# Substitutions in a minibinder against an AraC-type domain

The target is an AraC-type arabinose-binding/dimerisation domain-containing protein from Alphaproteobacteria.

Target sequence: MKLMRSVFEVDEEEMSRLMQPSAGFGIDLAIKRKLWDPACHVLVEDYAAGAVTPRYGVWATGLHIALKGKVQVEYWSSYSMGNWVSGKFVAEPGDAYLLDKGDQLRFTVLSDIPYRHLGILMPAHAFAAEPDESVRPEGEVQSRKREFGKL

Starting 92-residue minibinder: GTKAVLKDFLEMVKQHVKMAAVLKPTRAAKIFFLGQVGYIGYMIGRFKKHVEELKEKGEASPEEIKEFREIIKKIEKEYEKFLENVEKLVAQ

Folding the sequences together gives this model.
């Protein structure tokens, strides 16, 4: 049993302090984790105003619930390996969208304030272990290199 | 078609190779790229299965199958570069 209190709420000053450049995306991003469990991640994310992410892949089934701001979501679904099932939509507060494992996304923040969503990922990404900067994930990278011959 | 999907994916992997080579080794970057290692590996496996299914069902010519396998080999080569760059990033 794991209780998450006030799951939709964040401290705005904390989110401002968490807002930092994401080296992977080249944009400013803030992440507040509500649940950090191997079976389920629950997090609140702020994407900076005007941010545009690269196209990136999704490794888990996820639900995003838009809380603040406005975002264009471009997607490429891998349902048919012969064609990307692709499209785009705009999410506003109260909207929700489901991510399938294998999907690709690109966010464009349309609002003058950050885009905020609650994300629920199940099962959690195998690689999103609880971050401890003293812990090296070298085994995970090496294991995946060895697994590639089996794909 | 399958060829266009494979070429599009190859371009995405090439972009990941570039990003992993030049970005600062922040905690967020490490988490992100480790996730992308899994995603790209998973999709390579799905593409290989799909190509074998097309061959078995006769839904692609021998020339098309050969071409698809060649693109997958290019994807795998870029993925090896990506793994190398992620290993260096994570070690920092």
């Amino acid at each position: 049993m794991k209780l998450m209190r006030s799951v939709f709420e964040v401290d705005e000053e904390e989110m401002s302090r968490l807002m930092q450049p994401s080296a992977g995306f080249g944009i400013d991003l803030a992440i507040k984790r509500k649940l950090w469990d191997p079976a389920c991640h629950v997090l609140v994310e702020d994407y900076a105003a005007g941010a545009v992410t690269p196209r990136y892949g999704v490794w888990a089934t996820g639900l995003h619930i838009a809380l603040k701001g406005k975002v264009q979501v471009e997607y490429w679904s891998s349902y048919s390996m012969g064609n990307w099932v692709s499209g785009k939509f705009v999410a506003e507060p109260g909207d929700a969208y489901l991510l399938d494992k294998g999907d690709q996304l690109r966010f464009t923040v349309l609002s003058d304030i950050p885009y905020r969503h609650l994300g629920i990922l199940m099962p959690a990404h195998a690689f999103a272990a609880e971050p401890d900067e003293s812990v090296r994930p070298e085994g995970e990278v090496q294991s995946r290199k060895r697994e590639f011959g089996k794909l | 078609g399958t060829k266009a999907v494979l070429k599009d994916f190859l371009e995405m992997v090439k972009q990941h190779v570039k990003m992993a080579a030049v970005l600062k080794p922040t905690r967020a970057a490490k988490i992100f790229f480790l996730g992308q290692v899994g995603y790209i590996g998973y999709m390579i496996g799905r593409f290989k299965k799909h190509v074998e299914e097309l061959k078995e069902k006769g839904e692609a010519s021998p020339e098309e199958i050969k071409e698809f396998r060649e693109i997958i080999k290019k994807i795998e080569k870029e993925y090896e570069k990506f793994l190398e760059n992620v290993e260096k990033l994570v070690a920092q």

All structures and outcomes below were computed, and none was measured.

## Candidate 1: M43H

In the binder's second helix, Met43 rested against target Ser78, Met81 and Trp84. With M43H, the candidate ranked lower than the starting design, which remained the current lead. No reliable binding pose emerged. A flexible, nonpolar methionine probably fits between the target's methionine and tryptophan better than a polar ring does.

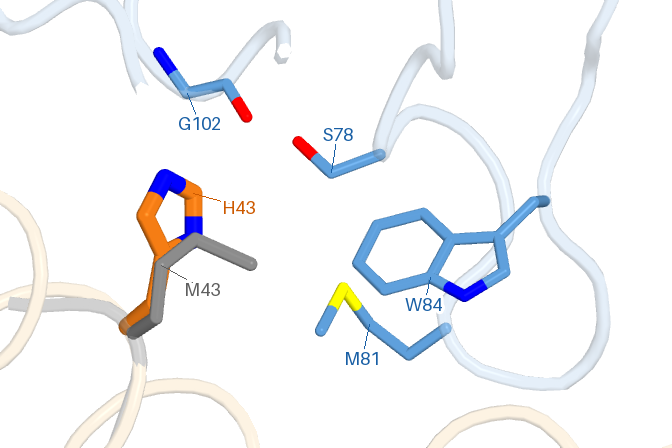
M43H overlaid on the earlier pose, with the old side chain gray, the new one orange, and target Ser78, Met81, Trp84 and Gly102 blue. Here and below, any dashes link polar atoms that lie close in one sampled model; the text counts only contacts that most of the models share.

## Candidate 2: T2N, V5L, Q36Y

T2N and V5L altered helix 1, where Thr2 made a backbone-to-backbone hydrogen bond with target Gly82 and Val5 lay along target Met81 through Trp84. Q36Y replaced a helix 2 glutamine that grazed target Tyr56 and Gly57.

The combination ranked lower and could not be placed on the target with confidence. Larger side chains may have crowded the interface, but no single substitution can be blamed.

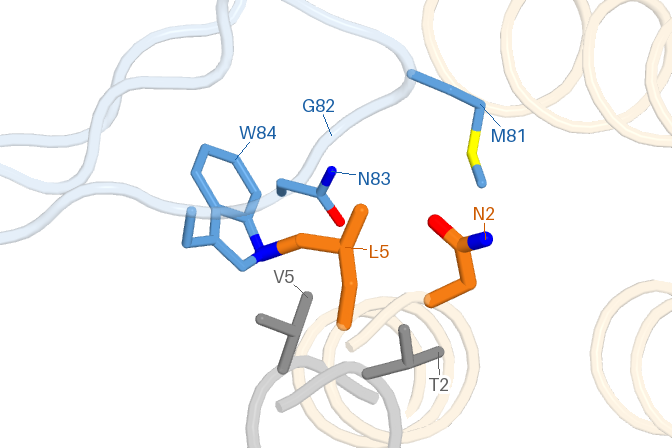
V5L and T2N beside target Met81, Gly82, Asn83 and Trp84.

## Candidate 3: K24F, R46W, L83V

R46W removed a helix 2 arginine that hydrogen-bonded to both the backbone and side chain of target Ser78 and leaned on target Met81. K24F changed a loop residue that brushed target Ala23, and L83V a helix 3 residue in slight contact with target Lys145 and Phe148.

This candidate ranked lower, with its pose unresolved. Tryptophan would struggle to reproduce arginine's hydrogen bonds, although the other substitutions may also have contributed.

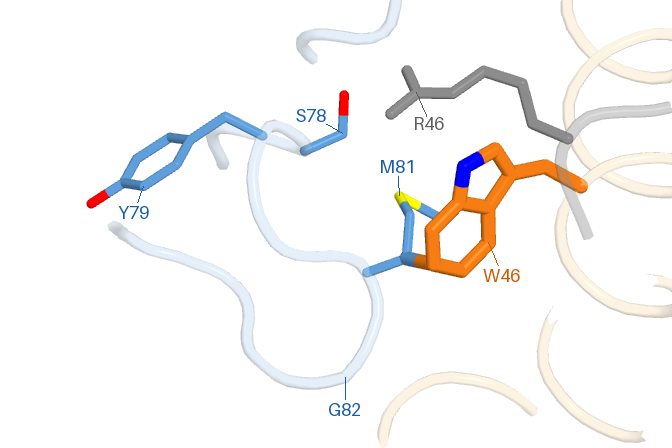
R46W with target Ser78, Tyr79, Met81 and Gly82.

## Candidate 4: R46T

R46T changed only the arginine that reached target Ser78 and Met81. The result ranked below the current lead and gave no dependable complex. Threonine can form hydrogen bonds, but it is probably too short to make these, and its branched side chain is less suited to a helix.

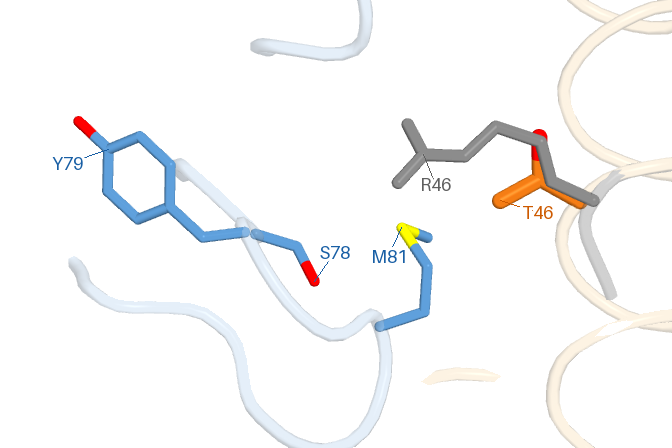
R46T near target Ser78, Tyr79 and Met81.

## Candidate 5: V5P, Y39R, Y42H

V5P replaced the valine beside target Trp84, while Y39R and Y42H changed two helix 2 tyrosines. Tyr39 had packed against target Gly57, Gly102 and Gln104, hydrogen-bonding to Gln104 and the Gly102 backbone. Tyr42 had touched target Trp59 and Lys101.

Together they ranked lower, and no convincing pose was found. Proline could have disturbed helix 1, and losing both tyrosines could have removed important packing. These effects were not separated.

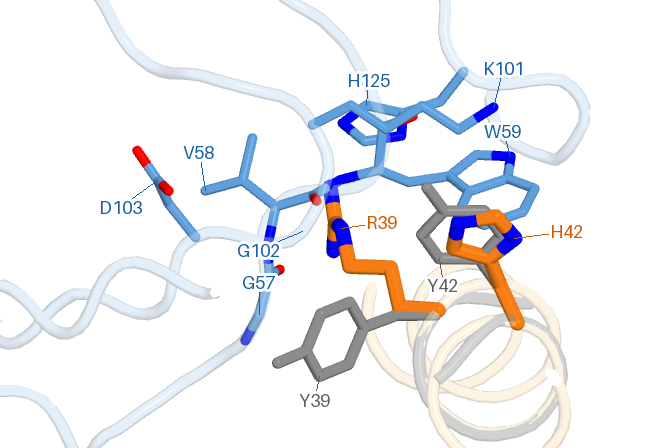
Y39R and Y42H overlaid on the earlier pose, near target Gly57, Trp59, Lys101 and Gly102.

## Candidate 6: G1L, F47Y, Y79F

G1L changed the binder's first residue, whose backbone hydrogen-bonded to target Asn83. F47Y added a hydroxyl to a helix 2 ring lying against target Met81 and Trp84. Y79F removed one from a helix 3 residue with no persistent target contact.

The set ranked lower and left the binding geometry uncertain. A polar group in the nonpolar contact at binder position 47 is one possible cause.

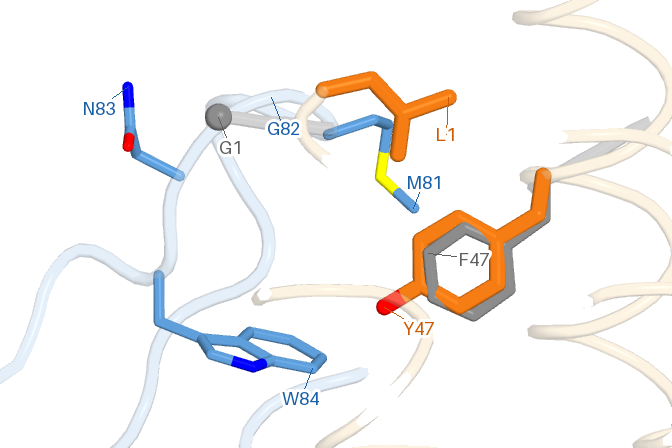
F47Y and G1L overlaid on the earlier pose, with target Met81 through Trp84.

## Candidate 7: Q36V

Binder Gln36 only skimmed target Tyr56 and Gly57. On its own, Q36V ranked lower, without a trustworthy pose. Such light contacts do not readily explain the loss, though valine's weaker preference for helices might have played a part.

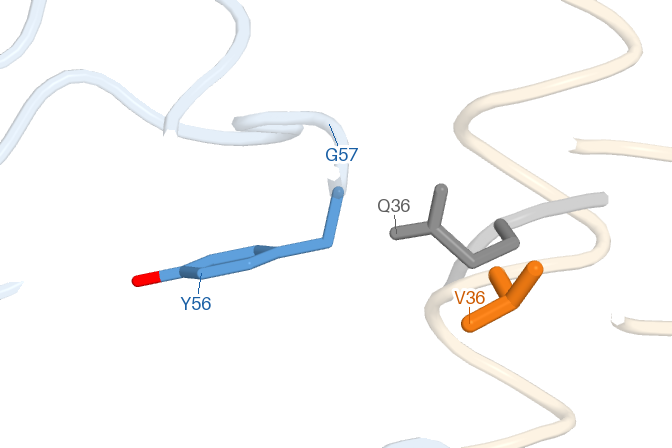
Q36V beside target Tyr56 and Gly57.

## Candidate 8: T2S, K24V, G41E

T2S trimmed the threonine whose backbone bonded to target Gly82, and K24V replaced the lysine near target Ala23. G41E put a charged side chain on helix 2, where glycine had made no consistent target contact.

The candidate ranked lower, and its placement was uncertain. Glutamate may have been too large or too polar for that spot, but it was never tested alone.

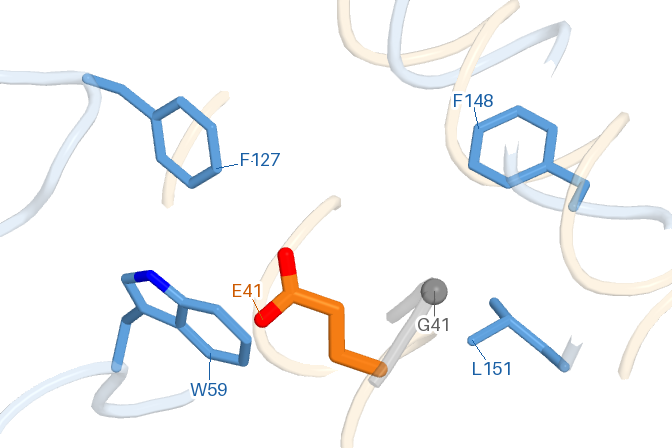
G41E overlaid on the earlier pose, among target Trp59, Phe127, Phe148 and Leu151.

## Candidate 9: G1N, Q36V, Y79L

Q36V returned at the site near target Tyr56 and Gly57. It came with G1N, at the glycine bonded to target Asn83, and Y79L, at a tyrosine lacking a steady partner.

This version ranked about level with the current lead and was not kept. The pose shifted, and binder Asn1 took over the backbone bond to target Gly82 from Thr2. Binder Tyr42 gained packing against target Gly102, as did Arg46 against target Ser78. Neither Val36 nor Leu79 held a target contact. The accompanying substitutions apparently offset the cost of Q36V.

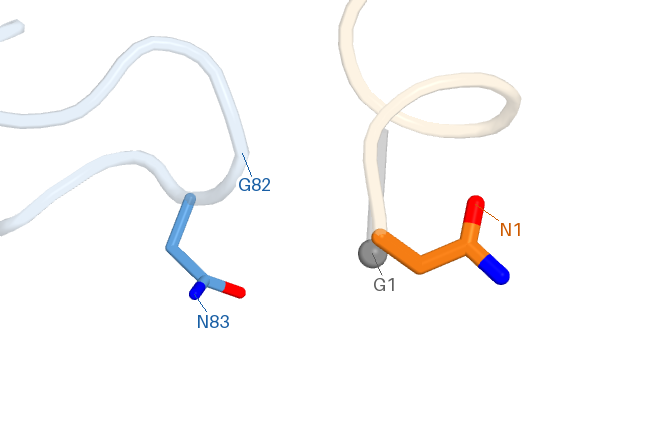
G1N with target Gly82 and Asn83.

## Candidate 10: H16K, L34F, V90S

H16K, L34F and V90S altered one residue in each helix. His16 had lightly touched target Arg55, Leu34 had grazed target Phe127, and Val90 had no lasting target contact.

A lower ranking followed, with no well-defined complex. The sparse original contacts offer no clear explanation.

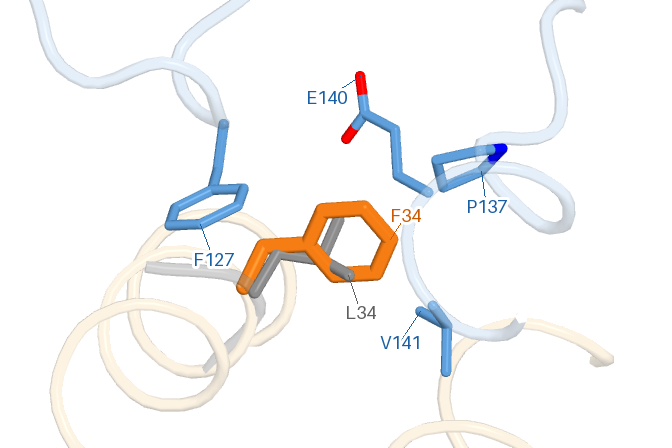
L34F overlaid on the earlier pose, near target Phe127, Pro137, Glu140 and Val141.

## Candidate 11: F47Y

Here F47Y was the sole substitution, at the ring against target Met81 and Trp84. It ranked lower and yielded no reliable pose. One added hydroxyl was therefore enough to hurt, perhaps because it lacked room or a hydrogen-bond partner in this nonpolar patch.

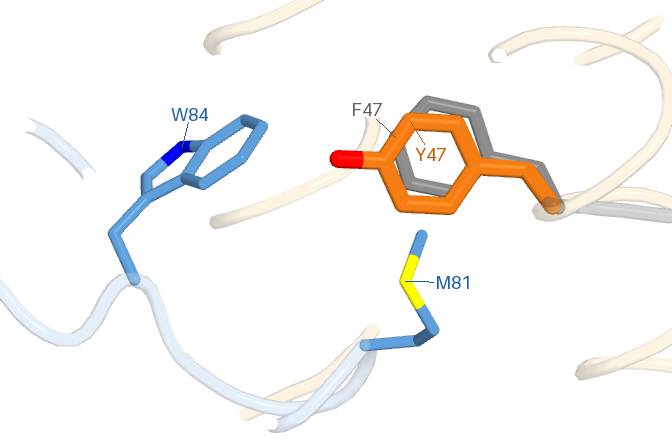
F47Y overlaid on the earlier pose, beside target Met81 and Trp84.

## Candidate 12: H50Y

H50Y replaced a histidine late in helix 2 that touched target Met81. The candidate ranked far higher and became the current lead, so Tyr50 was carried forward.

Tyr50 covered target Gly82 as well as Met81. The pose also shifted: binder Met19, Val22 and Leu23 gained contact with target Phe25, while binder Phe32 left target Gly24 and Phe25. The larger ring probably fitted the target's Met81 loop better, and the resettling elsewhere may have added to the predicted gain.

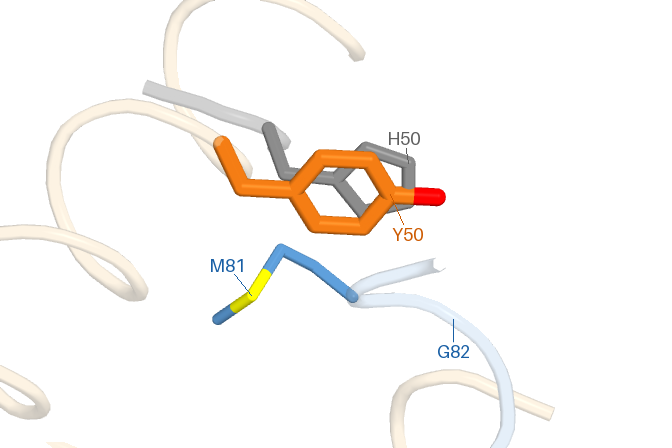
H50Y with target Met81 and Gly82.

## Candidate 13: A28G, G35R, Y42W

A28G, G35R and Y42W all lay in helix 2. In the current lead, Ala28 touched target Leu29, Gly35 had faint contact with target Trp59 and Phe148, and Tyr42 met target Trp59, Lys101 and Gly102.

The trio ranked lower. Trp42 kept the tyrosine's partners and Arg35 packed against target Trp59 and Phe127, but Gly28 held no contact. Binder Phe32 traded target Ile27 for Phe25, while Val22 lost target Phe25 and Met43 lost target Met81. Glycine may have loosened the helix, or the added bulk may have displaced neighbouring contacts.

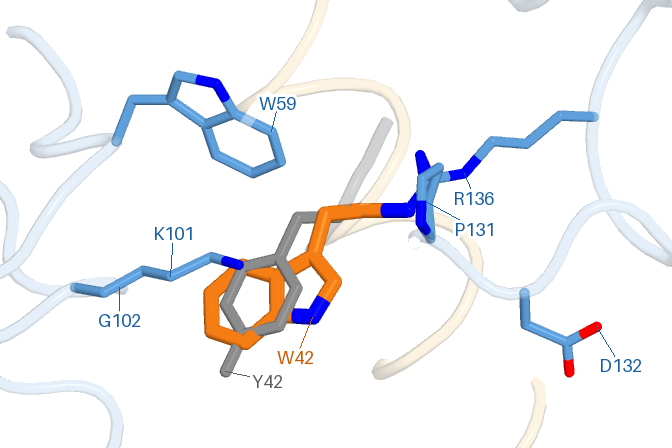
Y42W among target residues including Trp59, Lys101 and Gly102.

## Candidate 14: D8N, F32Y, Y39F

D8N neutralised a helix 1 aspartate that formed a salt bridge with target Arg55 and a hydrogen bond with target Trp84. F32Y added a hydroxyl to a ring touching target Ile27, Pro54 and Tyr56. Y39F removed the hydroxyl from the tyrosine bonded to target Gly102 and Gln104.

This candidate ranked far lower, and no credible pose remained. Lost polar interactions are a plausible cause, as is the new hydroxyl in a largely nonpolar site.

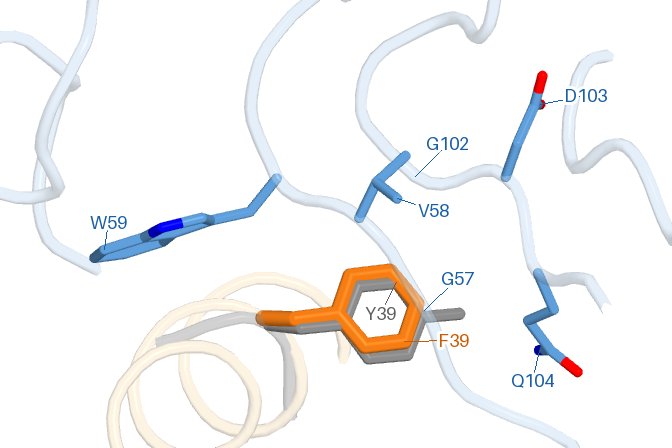
Y39F overlaid on the earlier pose, with target Gly57 through Trp59 and Gly102 through Gln104.

## Candidate 15: T2I, L23M, Y50F

T2I changed the residue bonded to target Gly82, and L23M a loop leucine against target Ser22, Phe25 and Ile27. Y50F took the hydroxyl off the ring over target Met81 and Gly82.

The ranking was essentially unchanged, and the current lead stayed. All three new residues kept their predecessors' partners. Binder Arg27 gained a salt bridge with target Glu130, while Val37 lost target Arg144 and Phe47 lost target Trp84. Unless opposing effects cancelled, the ring at position 50 mattered more than its hydroxyl.

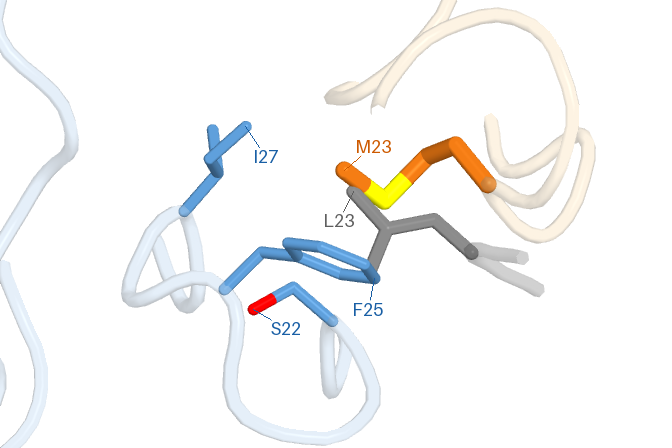
L23M beside target Ser22, Phe25 and Ile27.

## Candidate 16: R46L

R46L put leucine in place of the arginine that bonded to target Ser78 and lay against target Met81. It ranked far lower. Leu46 still touched Met81, but both hydrogen bonds vanished. In the shifted pose, target Phe25 lost binder Met19, Val22 and Leu23 and regained Phe32.

Leucine suits helices well, so the losses with both threonine and leucine point to arginine's long polar reach as the likely requirement.

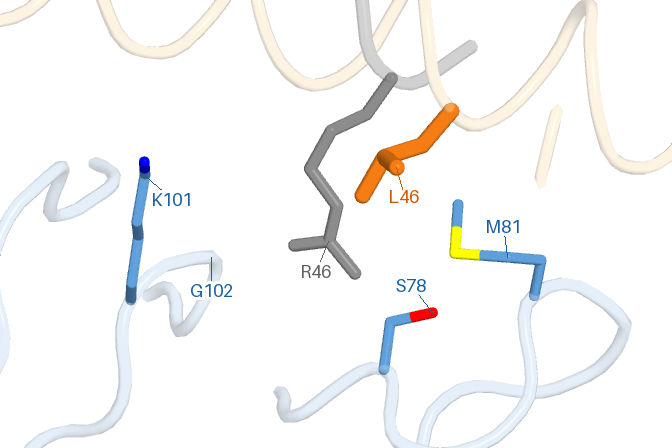
R46L with target Ser78, Met81, Lys101 and Gly102.

## Candidate 17: M12F, G35R, G41P

M12F, G35R and G41P changed three residues with only marginal contacts. Met12 in helix 1 was near target Arg55 and Gln104, Gly35 near target Trp59 and Phe148, and Gly41 near target Val135.

Ranking far higher, this candidate became the current lead, with all three substitutions retained. Phe12 packed against target Arg55, Tyr56 and Gln104. Arg35 formed a salt bridge with target Glu45 and lay against target Trp59, and Pro41 met target Phe148. Binder Thr26, Gln36 and Met43 gained packing on target Ala23, Gly57 and Gly102, respectively. Meanwhile, Val5 lost target Asn83, and Asp8 and Phe9 lost their interactions with target Trp84.

Filling underused space and pairing a charge probably outweighed those losses and proline's usual cost within a helix. No substitution earns the credit alone. G35R had also appeared in candidate 13, without that salt bridge, so its value may depend on its neighbours.

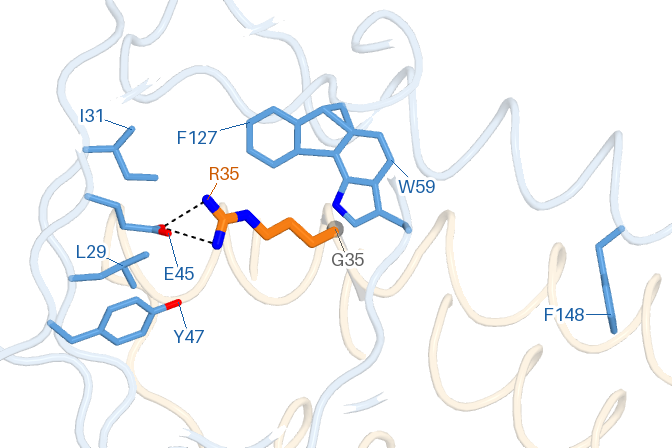
G35R among target residues including Glu45, Tyr47, Trp59 and Phe127.

## Candidate 18: D8R, Y42W, Y50W

D8R reversed the charge paired with target Arg55. Y42W enlarged the ring against target Lys101 and Gly102, and Y50W the ring against target Met81 and Gly82.

The candidate ranked far below the current lead and had no dependable pose. Repulsion between binder Arg8 and target Arg55 is a likely contributor, although either tryptophan could also have caused crowding.

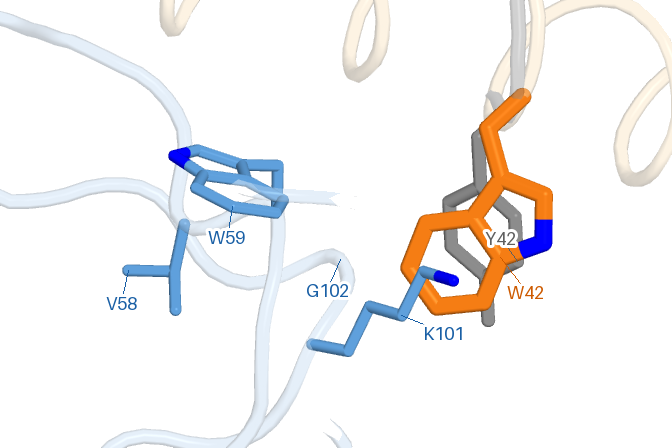
Y42W overlaid on the earlier pose, near target Val58, Trp59, Lys101 and Gly102.

## The final design and what the target wants

Candidate 17 was the best overall, carrying M12F, G35R, G41P and H50Y. It ranked far higher than the starting design, and its interface was predicted with confidence.

Final sequence: GTKAVLKDFLEFVKQHVKMAAVLKPTRAAKIFFLRQVGYIPYMIGRFKKYVEELKEKGEASPEEIKEFREIIKKIEKEYEKFLENVEKLVAQ

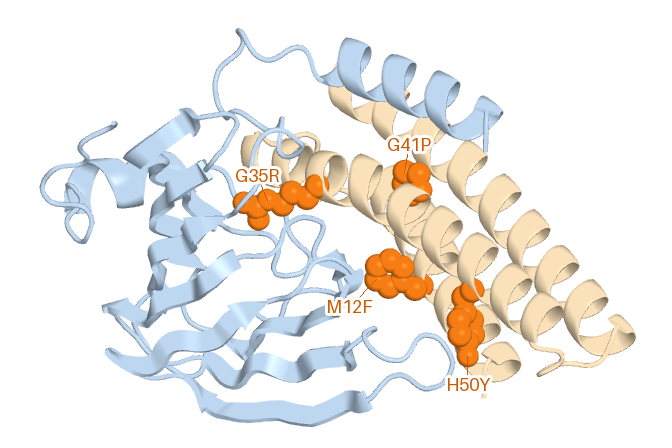
The final complex, with the target pale blue, the binder pale orange and side chains that differ from the start as orange spheres.

The predictions favor an interface built around binder helix 2. Near target Met81 and Trp84, they favor nonpolar Met43 and Phe47, plus tyrosine or perhaps phenylalanine at position 50. Binder Arg46 supplies the hydrogen bonds to target Ser78. Single substitutions support all four positions.

The remaining preferences rest mainly on grouped substitutions and modelled contacts. They include Tyr39 bonding to target Gly102 and Gln104, Tyr42 against target Lys101, and Gln36 bonding to the backbone of target Gly57. Aromatic Phe12 and Phe32 both meet target Tyr56. Complementary charges pair binder Asp8 with target Arg55 and binder Arg35 with target Glu45. Nonpolar Val22 and Leu23 cover target Phe25, while binder Pro41, Ile44 and Tyr79 pack around target Phe148.

The predictions argue against shortening Arg46 or adding polarity at binder positions 43 and 47. More tentatively, they disfavor removing the negative charge at 8, replacing Tyr39, or putting tryptophan at 42.